# Editing an antibody Fv against the loops of a bacterial low-complexity protein

A site built from loops poses a mixed chemical problem. This one, on a bacterial low-complexity protein, combined exposed backbone and polar amides with cysteines and aliphatic side chains. A binder had to cover the greasy parts without leaving buried polar groups short of hydrogen bonds.

Target sequence: MSQNCPGCNLQGVDLGEASLMRANLAGANLSNAKLTRANLKWANLKGANLTGADLSGANLAGADLAGANLERANLTGANLEQTNLRGATIDGAIGLDLEKAIR

Starting Fv: VH: DVQLQQSGAELVRPGASVKLSCKASGYTFTDYNMHWVKQTPVHGLEWIGAIYPNLDLSAYSQKFKGKATKTADKSSSTAYMELRSLTSEDSAVYYCTINSMYSPSFPYWGQGTLVTVSS VL: DIVMTQSPKSMSMSVGERVTLSCKASENIGNYLSWYQQKPEQSPKLLIYGASNRYTGVPDRFTGSGSATDFTLTLSSVQAEDLADYYCGQNKKQPITFGAGTKLELK

This is the structural model for those sequences.
């Protein structure tokens, strides 16, 4: 797997429109990161810190965000189909549409 | 000891390209993100962008999209930056730097590479 | 982009004087602020990270303070070796941006 970055410090990074399908980002610090329209389909984001991240328009279909911190994250227009949000913290998240997510 | 050894000074013609290098030692190359910073008297310190070795991805300041291309060779622990279509505006000192594992600050800097573009 | 504004642009001081340098961010950056020292023909050196944390080996006379948008770097007693340019940089989010610097001169 060429995108294996568990626990990586990616705070504040600009990864807009990045291809991160199936990336391993478990426990990564992505606080304040720009992930607008990023492809995170099936990515592992278990326990990741996404506080304040901009995920607007991102594809998170099938991604695993169990235990992730999404406080104040922007998820406007994000695709959450089959996204695992079990135990995730979502206080203040914007645009979160949980209808298709797994809780 | 963490060290970032940069390639030597470049004197180049307008319109040419140059490829700068930054060889890292003293840490696991793929654990940290590498950044490039331009310094001129007029504009001071300007962030060019970063490369994320474990993601095979790069980010660029909008100003430098199309001007700079960053790559890394993980086997040699070396980052590269190519500057294309050089003009006098590209004359500067170019630094590589890395952020620490615990904060986004830059505790380690290369010695800088002077690029001079002259007609 | 987050604009960082430093003041003053330069100052001349005698050894032993207390110096305070200002850095202001155009938006709230929390404590994601670093201070760098750059001596002639040298690369920048990290002095302060997280607004107030002294990096390893930095003398106690350097103190960072502030949060949100207003930050200061204080030298309690300027020494001859402190002749340098001082830059603040925000690292809350990319693009990383720096102030224009303050030049510290000794008379």
């Amino acid at each position: 797997m060429s995108q294996n970055c568990p626990g990586c410090n990616l705070q504040g990074v600009d990864l807009g429109e990045a291809s991160l399908m199936r990336a391993n980002l478990a426990g990564a610090n992505l606080s304040n990161a720009k992930l607008t329209r990023a492809n995170l389909k099936w990515a592992n984001l278990k326990g990741a810190n996404l506080t304040g991240a901009d995920l607007s328009g991102a594809n998170l279909a099938g991604a695993d965000l169990a235990g992730a911190n999404l406080e104040r994250a922007n998820l406007t227009g994000a695709n959450l189909e089959q996204t695992n949000l079990r135990g995730a913290t979502i206080d203040g998240a914007i645009g979160l549409d949980l209808e298709k997510a797994i809780r | 000891d963490v060290q970032l050894q940069q390639s030597g000074a470049e004197l180049v013609r307008p319109g040419a390209s140059v490829k700068l290098s930054c060889k890292a030692s003293g840490y696991t190359f793929t654990d940290y993100n590498m950044h490039w910073v331009k310094q001129t008297p007029v504009h001071g310190l300007e962030w060019i962008g970063a490369i994320y070795p474990n993601l095979d991805l790069s980010a660029y300041s909008q100003k430098f999209k199309g001007k700079a291309t960053k790559t890394a060779d993980k086997s040699s622990s070396t980052a590269y930056m190519e500057l294309r279509s050089l003009t006098s505006e590209d004359s500067a000192v170019y630094y590589c730097t890395i952020n620490s594992m615990y904060s986004p600050s830059f505790p380690y800097w290369g010695q800088g590479t002077l690029v001079t573009v002259s007609s | 982009d987050i604009v960082m504004t430093q003041s003053p642009k330069s100052m001349s001081m005698s050894v032993g004087e207390r110096v305070t340098l200002s850095c202001k961010a155009s938006e709230n950056i929390g404590n994601y602020l670093s201070w760098y020292q750059q001596k002639p023909e040298q690369s920048p050196k990290l002095l302060i990270y997280g607004a107030s944390n002294r990096y390893t080996g930095v003398p106690d006379r350097f103190t960072g303070s502030g949060s949100a948008t207003d930050f200061t770097l204080t030298l309690s007693s300027v020494q001859a070796e402190d002749l340098a340019d001082y830059y603040c940089g925000q690292n809350k989010k990319q693009p990383i941006t720096f102030g224009a610097g303050t030049k510290l001169e000794l008379k």

All structures and outcomes here came from a model's predictions, and none was measured in an experiment. Heavy- and light-chain residues carry the prefixes H: and L:, target residues carry none, and numbering is sequential along each chain.

At the start, CDR-H2 supplied most of the hydrophobic contact, with H:Tyr52, H:Leu55 and H:Leu57 covering Cys5, Leu10, Val13, Leu15 and Leu20. H:Asn33 and H:Ser100 hydrogen-bonded to Asn9, while the light chain held the stretch from Gln11 to Asp14, largely through hydrogen bonds involving backbone. Each variant was made from, and compared with, the best design so far, called the incumbent.

## H:Asn54Ala, H:Ser58Ala, H:Tyr102Arg and H:Pro104Ile

This variant scored above the starting design and became the incumbent. In CDR-H2, H:Ala54 still lay against Cys5, although the backbone hydrogen bond to Asn4 dropped out, and position 58 stayed off the target. In CDR-H3, H:Arg102 grazed Asn9 where tyrosine had made no lasting contact, and H:Ile104 took over proline's contact with Gln11. These small shifts did not explain the gain or single out an edit.

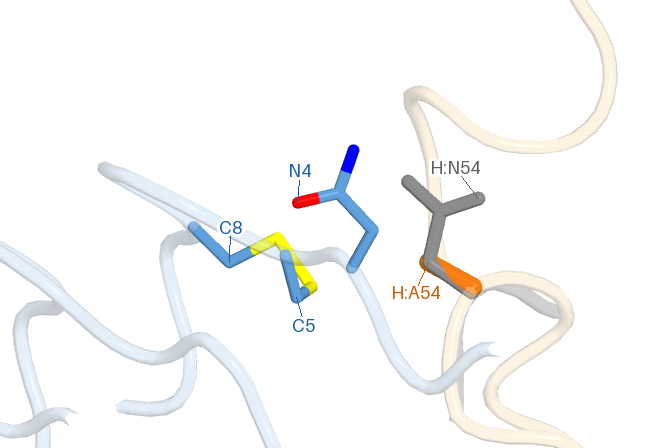
H:Asn54Ala beside Asn4, Cys5 and Cys8, with the old side chain gray, the new one orange and target residues blue. Throughout, dashed lines are the polar contacts of just the one model drawn; the text goes by what most predictions agree on, which may be fewer bonds.

## H:Met101Leu and L:Lys92Tyr

Predicted affinity rose, and both edits were carried forward. H:Met101 had only brushed Asn9, whereas leucine packed against Cys5 and Cys8 and formed a backbone-to-backbone hydrogen bond with Asn9. Its compact, branched side chain may have seated the loop better, even though H:Asn33 lost its own bond to Asn9. In CDR-L3, L:Tyr92 kept lysine's backbone bond to Gln11 and its packing on Asn32. The contacts pointed toward leucine, but the two contributions could not be separated.

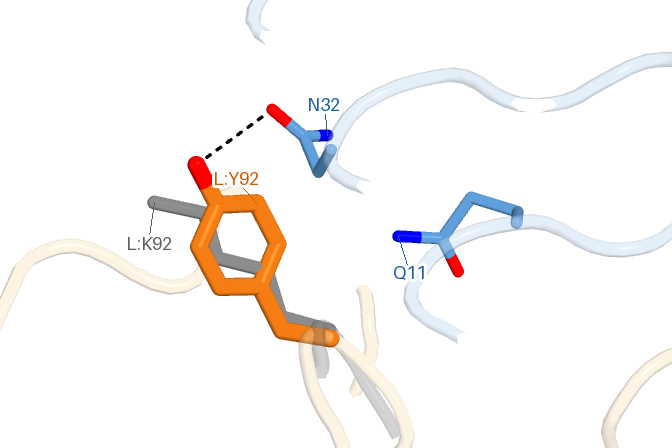
L:Lys92Tyr with Gln11 and Asn32 of the target.

## H:Leu57Val and H:Pro107Ile

The modelled interaction got weaker, so the incumbent stayed. H:Leu57 had reached Leu15, Ala18 and Leu20, and the shorter valine reached only Leu15. Meanwhile H:Leu55 picked up packing on Gln3 and Leu25, and H:Arg102 bonded to the Gly7 backbone. H:Pro107 had no steady target contact, nor did its replacement, so any effect there was probably on the shape of CDR-H3.

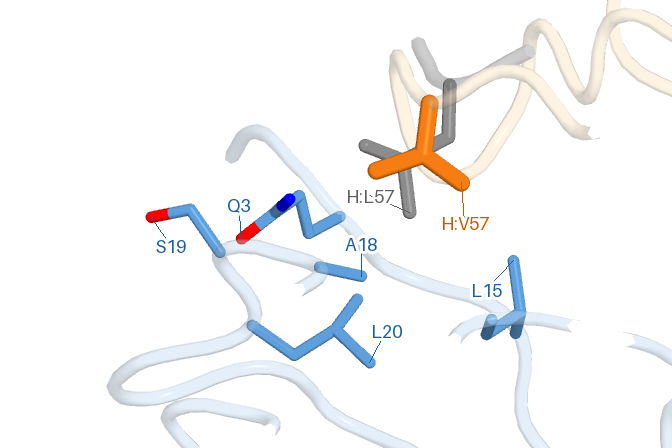
H:Leu57Val near Leu15, Ala18 and Leu20.

## H:Leu55Ile and L:Tyr92Arg

This pair scored far below the incumbent and was dropped. Both positions kept their backbone hydrogen bonds, but their packing changed. H:Ile55 lay against Gln3 and Leu20 instead of Cys5 and Leu10, perhaps because branching closer to the backbone redirected its bulk. L:Arg92 lost the contact that tyrosine had made with Asn32. Either change could have been costly.

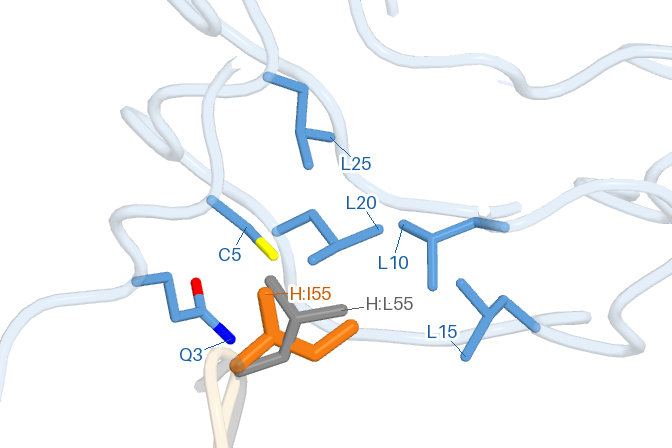
H:Leu55Ile among Gln3, Cys5, Leu10 and Leu20.

## H:Leu101Gly and H:Ile104Pro

Predicted affinity fell, and neither edit was kept. With no side chain, H:Gly101 gave up the packing on Cys5 and Cys8, and the backbone bond to Asn9 went too. Position 104 skimmed Asn9 and Gln11 as either residue. H:Asn33 regained its bond to Asn9 and H:Leu55 reached Leu20, apparently too little compensation.

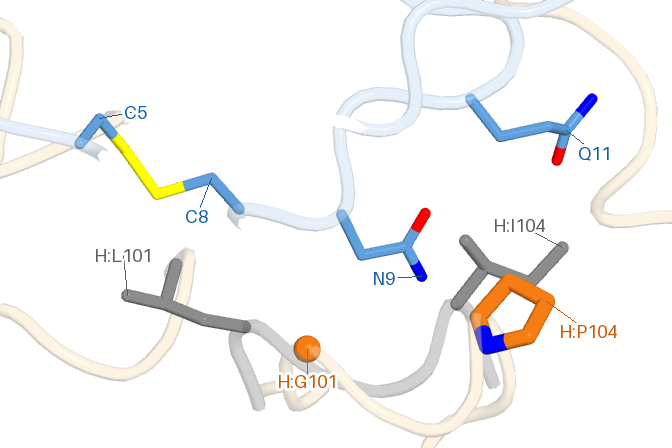
H:Leu101Gly and H:Ile104Pro with Cys5, Cys8, Asn9 and Gln11.

## H:Tyr52Phe, H:Leu57Gly, H:Arg102Leu and L:Tyr92Ser

By the model, this variant was much less likely to bind, and it was discarded. It could not be placed reliably on the target, so only the old contacts offered clues. H:Tyr52 had covered Leu10, Val13 and Leu15, and lost just its hydroxyl. Glycine and serine removed the bulk that had met Leu15, Ala18, Leu20 and Asn32, while H:Arg102 had only grazed Asn9. Lost packing was a plausible cause.

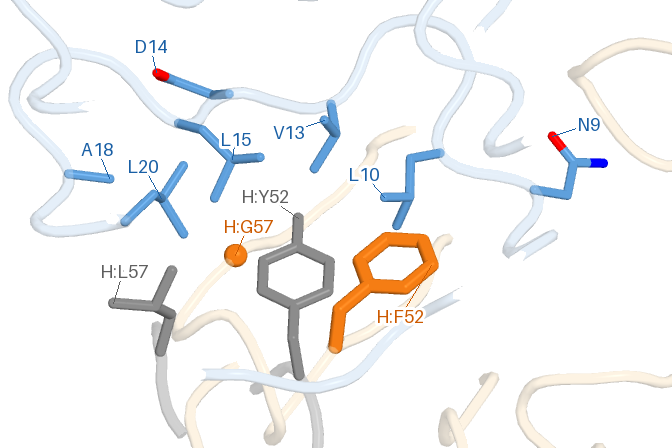
H:Tyr52Phe and H:Leu57Gly near Leu10, Val13, Leu15, Ala18 and Leu20.

## H:Tyr52Gly and H:Ile104Thr

The variant scored far below the incumbent, which remained in place. Again no trustworthy complex emerged. Glycine removed the whole ring that had spanned Leu10, Val13 and Leu15, whereas H:Ile104 had touched Asn9 and Gln11 only lightly. That made the missing ring the likelier culprit.

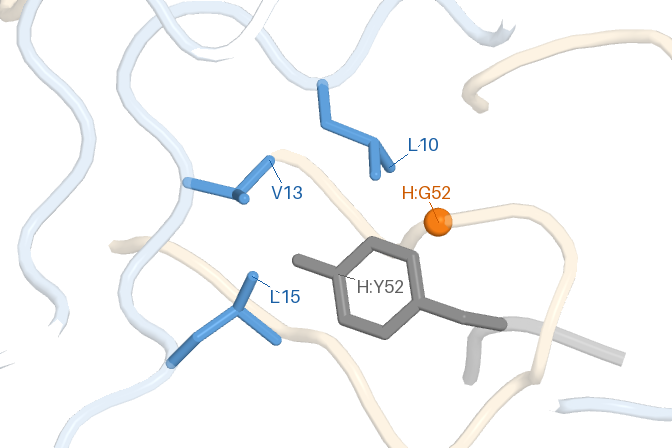
H:Tyr52Gly opposite Leu10, Val13 and Leu15.

## H:Ala54Gly, H:Leu55Phe, H:Asp56Glu and L:Tyr92Phe

This design was expected to be a much weaker binder and was set aside, its position on the target uncertain. H:Ala54 and H:Leu55 had both rested on Cys5, the leucine also meeting Leu10, and H:Asp56 had brushed Ser2. Altering consecutive residues may have reshaped the tip of CDR-H2. L:Tyr92, which had packed on Asn32, also lost its hydroxyl, with unknown effect.

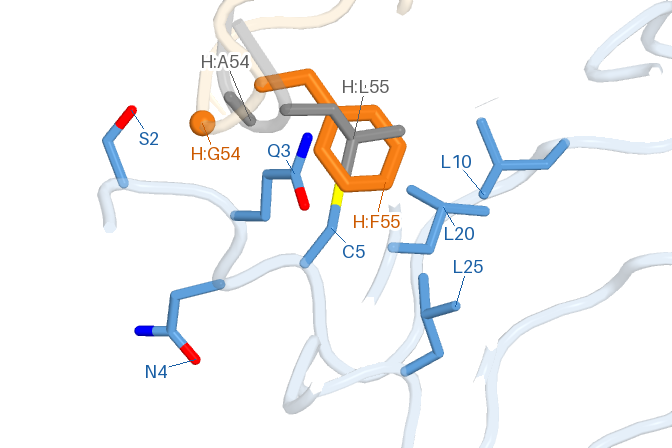
H:Leu55Phe and H:Ala54Gly near Gln3, Asn4, Cys5 and Leu10.

## H:Leu101Phe and H:Ser103Gly

The modelled interaction weakened, and the incumbent held. Despite its larger hydrophobic surface, H:Phe101 lost the packing on both cysteines and the backbone bond to Asn9. Position 103 stayed in faint contact with Asn9, and H:Leu55 gained Leu20. Shape seemed to matter more than hydrophobicity at position 101, though the added glycine may also have loosened the loop.

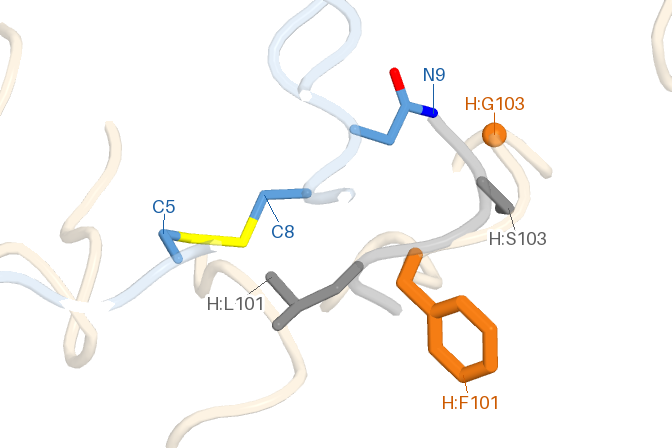
H:Leu101Phe and H:Ser103Gly beside Cys5, Cys8 and Asn9.

## H:Leu101Met and H:Arg102Tyr

Restoring these two starting residues lowered predicted affinity, so the reversion was not kept. H:Met101 merely skimmed Gly7, Cys8 and Asn9, without leucine's packing or backbone bond. H:Tyr102 grazed Asn9 just as arginine had. A new bond from the H:Ser103 backbone to Asn9 apparently did not make up the difference.

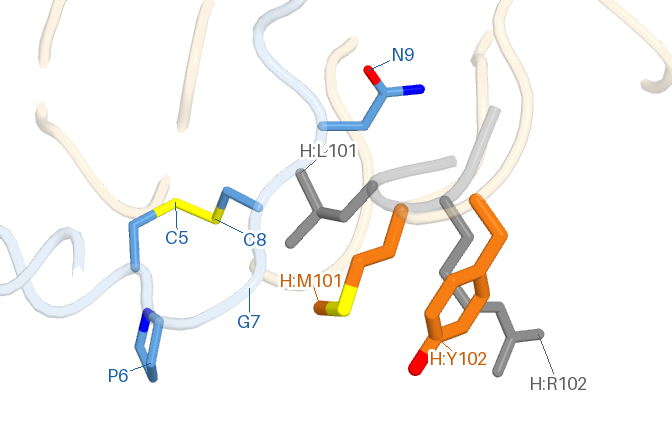
H:Leu101Met and H:Arg102Tyr along the target loop from Cys5 to Asn9.

## H:Tyr52Met, H:Leu55Phe, H:Asp56Glu and H:Ala59Ser

These CDR-H2 edits scored far below the incumbent and were rejected. H:Phe55 spread over Gln3, Cys5, Leu10, Leu15, Leu20 and Leu25 but lost the backbone bond to Gln3. H:Met52 retained only Val13 from tyrosine's patch. H:Glu56 left Ser2, and position 59 still brushed Asp14. Elsewhere, H:Leu57 lost Leu20, and H:Leu101 lost Cys8 and its bond to Asn9. The ring's broad contact may have come at its neighbors' expense.

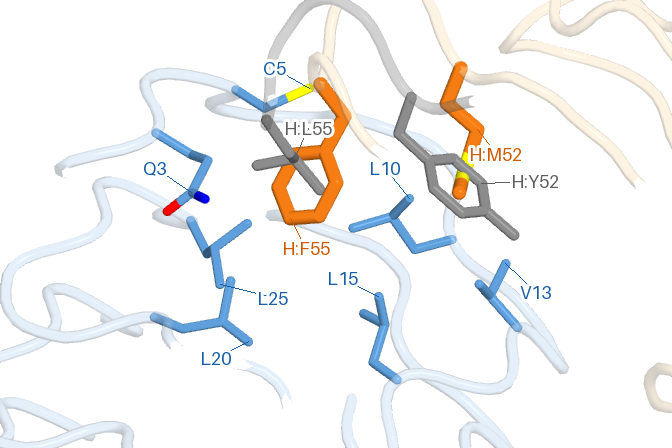
H:Leu55Phe and H:Tyr52Met against Gln3, Cys5, Leu10, Val13, Leu15, Leu20 and Leu25.

## H:Leu101Tyr

This single edit made the design less likely to bind, by the model, and leucine stayed. Like phenylalanine, tyrosine lost the cysteine packing and the backbone bond, barely reaching Asn9, while H:Leu55 gained Leu20. Here the cost belonged to position 101 alone. Since smaller, unbranched and aromatic residues had all lost the same contacts, leucine's particular shape probably let the two backbones meet.

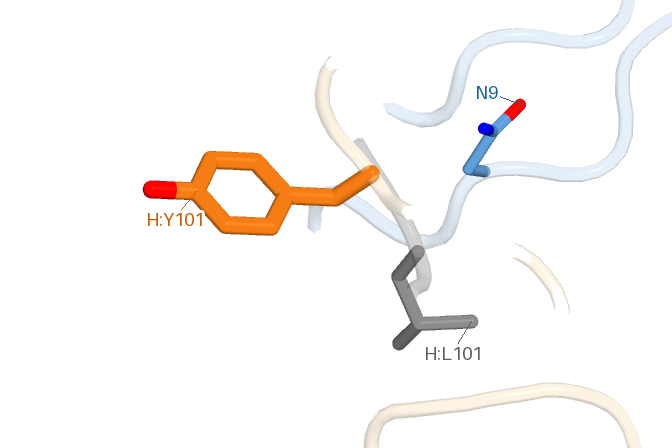
H:Leu101Tyr near Asn9, with the old binder laid onto the new pose.

## L:Lys93Leu

Predicted affinity was essentially unchanged, and the incumbent kept its lysine. Both residues made only glancing contact with Gly12 and Asn32, and H:Leu55 added packing on Gln3. This CDR-L3 side chain seemed too peripheral for the loss of charge to matter.

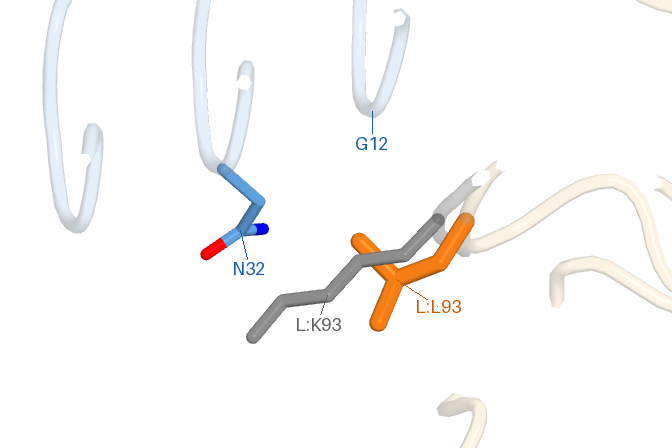
L:Lys93Leu beside Gly12 and Asn32.

## H:Leu57Val and H:Phe106Leu

The modelled interaction got stronger, making this the new incumbent. As before, H:Val57 kept Leu15 and gave up Ala18 and Leu20, while H:Leu55 gained Gln3 and Leu25. Position 106 had no steady target contact as either residue. Valine had now appeared in both a loss and a gain, which suggested that the accompanying CDR-H3 edits made the difference, perhaps through loop shape or internal packing.

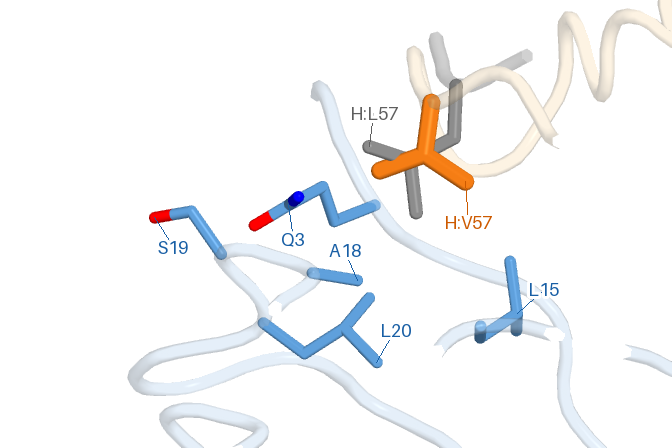
H:Leu57Val with Gln3, Leu15, Ala18 and Leu20.

## H:Asn33Ala

This variant scored above the incumbent and replaced it. In CDR-H1, H:Asn33 had been only brushing Leu10, and alanine made no steady contact. H:Leu55 also lost Leu10, and H:Leu101 lost Cys5, so the contacts did not account for the gain. Possibly the amide, no longer bonded to Asn9, had been a poorly satisfied polar group next to a hydrophobic side chain.

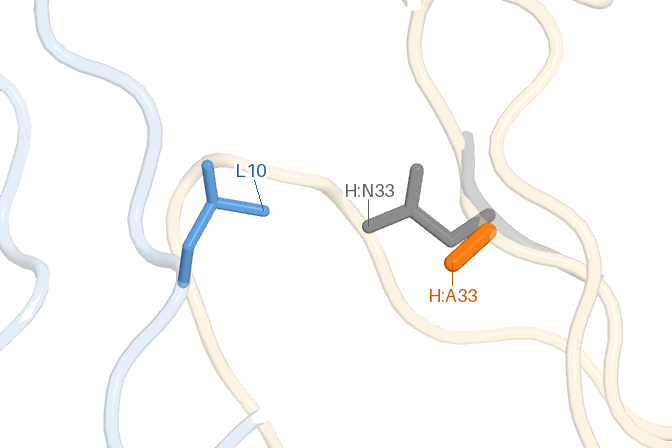
H:Asn33Ala near Leu10.

## H:Ser103Ile

Predicted affinity fell sharply, and serine was retained. Both residues barely reached Asn9, so the contacts offered no explanation. A bulky, beta-branched side chain may have crowded CDR-H3 or disfavored its backbone conformation.

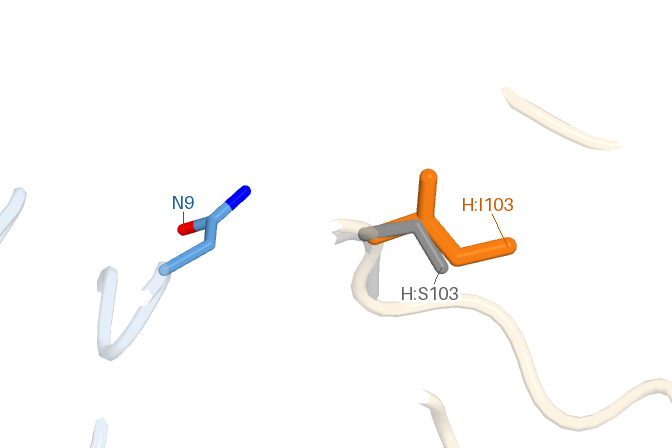
H:Ser103Ile next to Asn9.

## H:Ile104Gln and L:Tyr92Gln

The pair was expected to give a much weaker binder and was not adopted. H:Gln104 turned a light touch into a hydrogen bond with the Asn9 backbone, and L:Lys93 settled onto Gly12. L:Gln92 kept the backbone bond to Gln11 but, like arginine earlier, lost Asn32. That lost packing, or the cost of taking two amides out of water, may have outweighed the new bond.

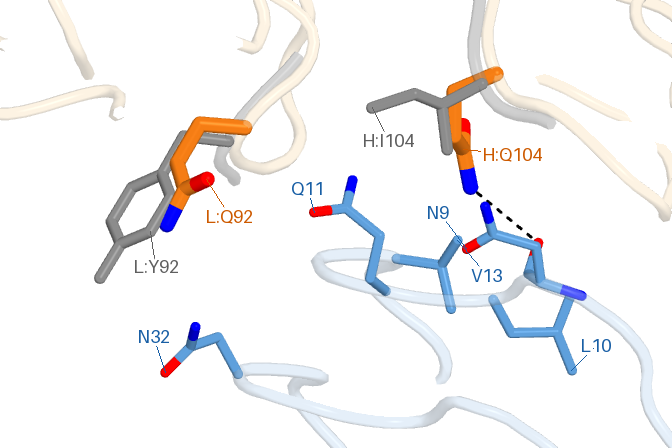
L:Tyr92Gln and H:Ile104Gln with Asn9, Gln11 and Asn32.

## The best design and what the target favored

The best design was the incumbent established by H:Asn33Ala. It also carried H:Asn54Ala, H:Leu57Val, H:Ser58Ala, H:Met101Leu, H:Tyr102Arg, H:Pro104Ile, H:Phe106Leu and L:Lys92Tyr. It scored far above the start, and its interface was modelled with confidence.

Final Fv: VH: DVQLQQSGAELVRPGASVKLSCKASGYTFTDYAMHWVKQTPVHGLEWIGAIYPALDVAAYSQKFKGKATKTADKSSSTAYMELRSLTSEDSAVYYCTINSLRSISLPYWGQGTLVTVSS VL: DIVMTQSPKSMSMSVGERVTLSCKASENIGNYLSWYQQKPEQSPKLLIYGASNRYTGVPDRFTGSGSATDFTLTLSSVQAEDLADYYCGQNYKQPITFGAGTKLELK

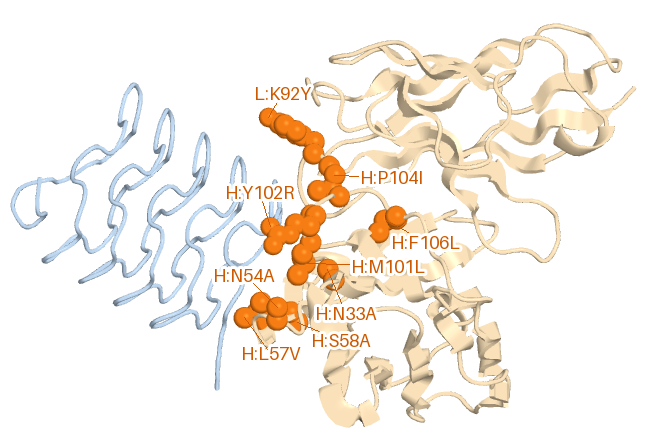
The whole final complex, with the target pale blue, the binder pale orange and side chains that differ from the start as orange spheres.

The predictions favored a hydrophobic CDR-H2 with closely fitted side chains. H:Tyr52 covered Leu10, Val13 and Leu15, a small H:Ala54 sat on Cys5, and H:Leu55 reached Gln3, Cys5, Leu20 and Leu25, with backbone hydrogen bonds tying the loop to Gln3 and Asn4. Either leucine or valine served at H:57 against Leu15. Every variant replacing H:Tyr52 or H:Leu55 fared far worse, though always alongside other edits.

In CDR-H3, the predictions favored leucine at H:101, packed on Cys8 and paired with the Asn9 backbone, next to H:Arg102 bonding to the Gly7 backbone. Serine was preferred to isoleucine at H:103, and alanine to asparagine at H:33 in CDR-H1. On the light chain, L:Tyr32 packed on Gln11, L:Tyr92 held Gln11 and Asn32, and L:Gln94 anchored Gly12 through Asp14, while L:93 tolerated either lysine or leucine.

The changes to avoid, by the model, were aromatic rings at H:101, bulk at H:103 and, less certainly, substitutions at H:52, H:55 or L:92 that gave up their packing. Extra contact or a new hydrogen bond did not rescue variants that lost these fitted interactions.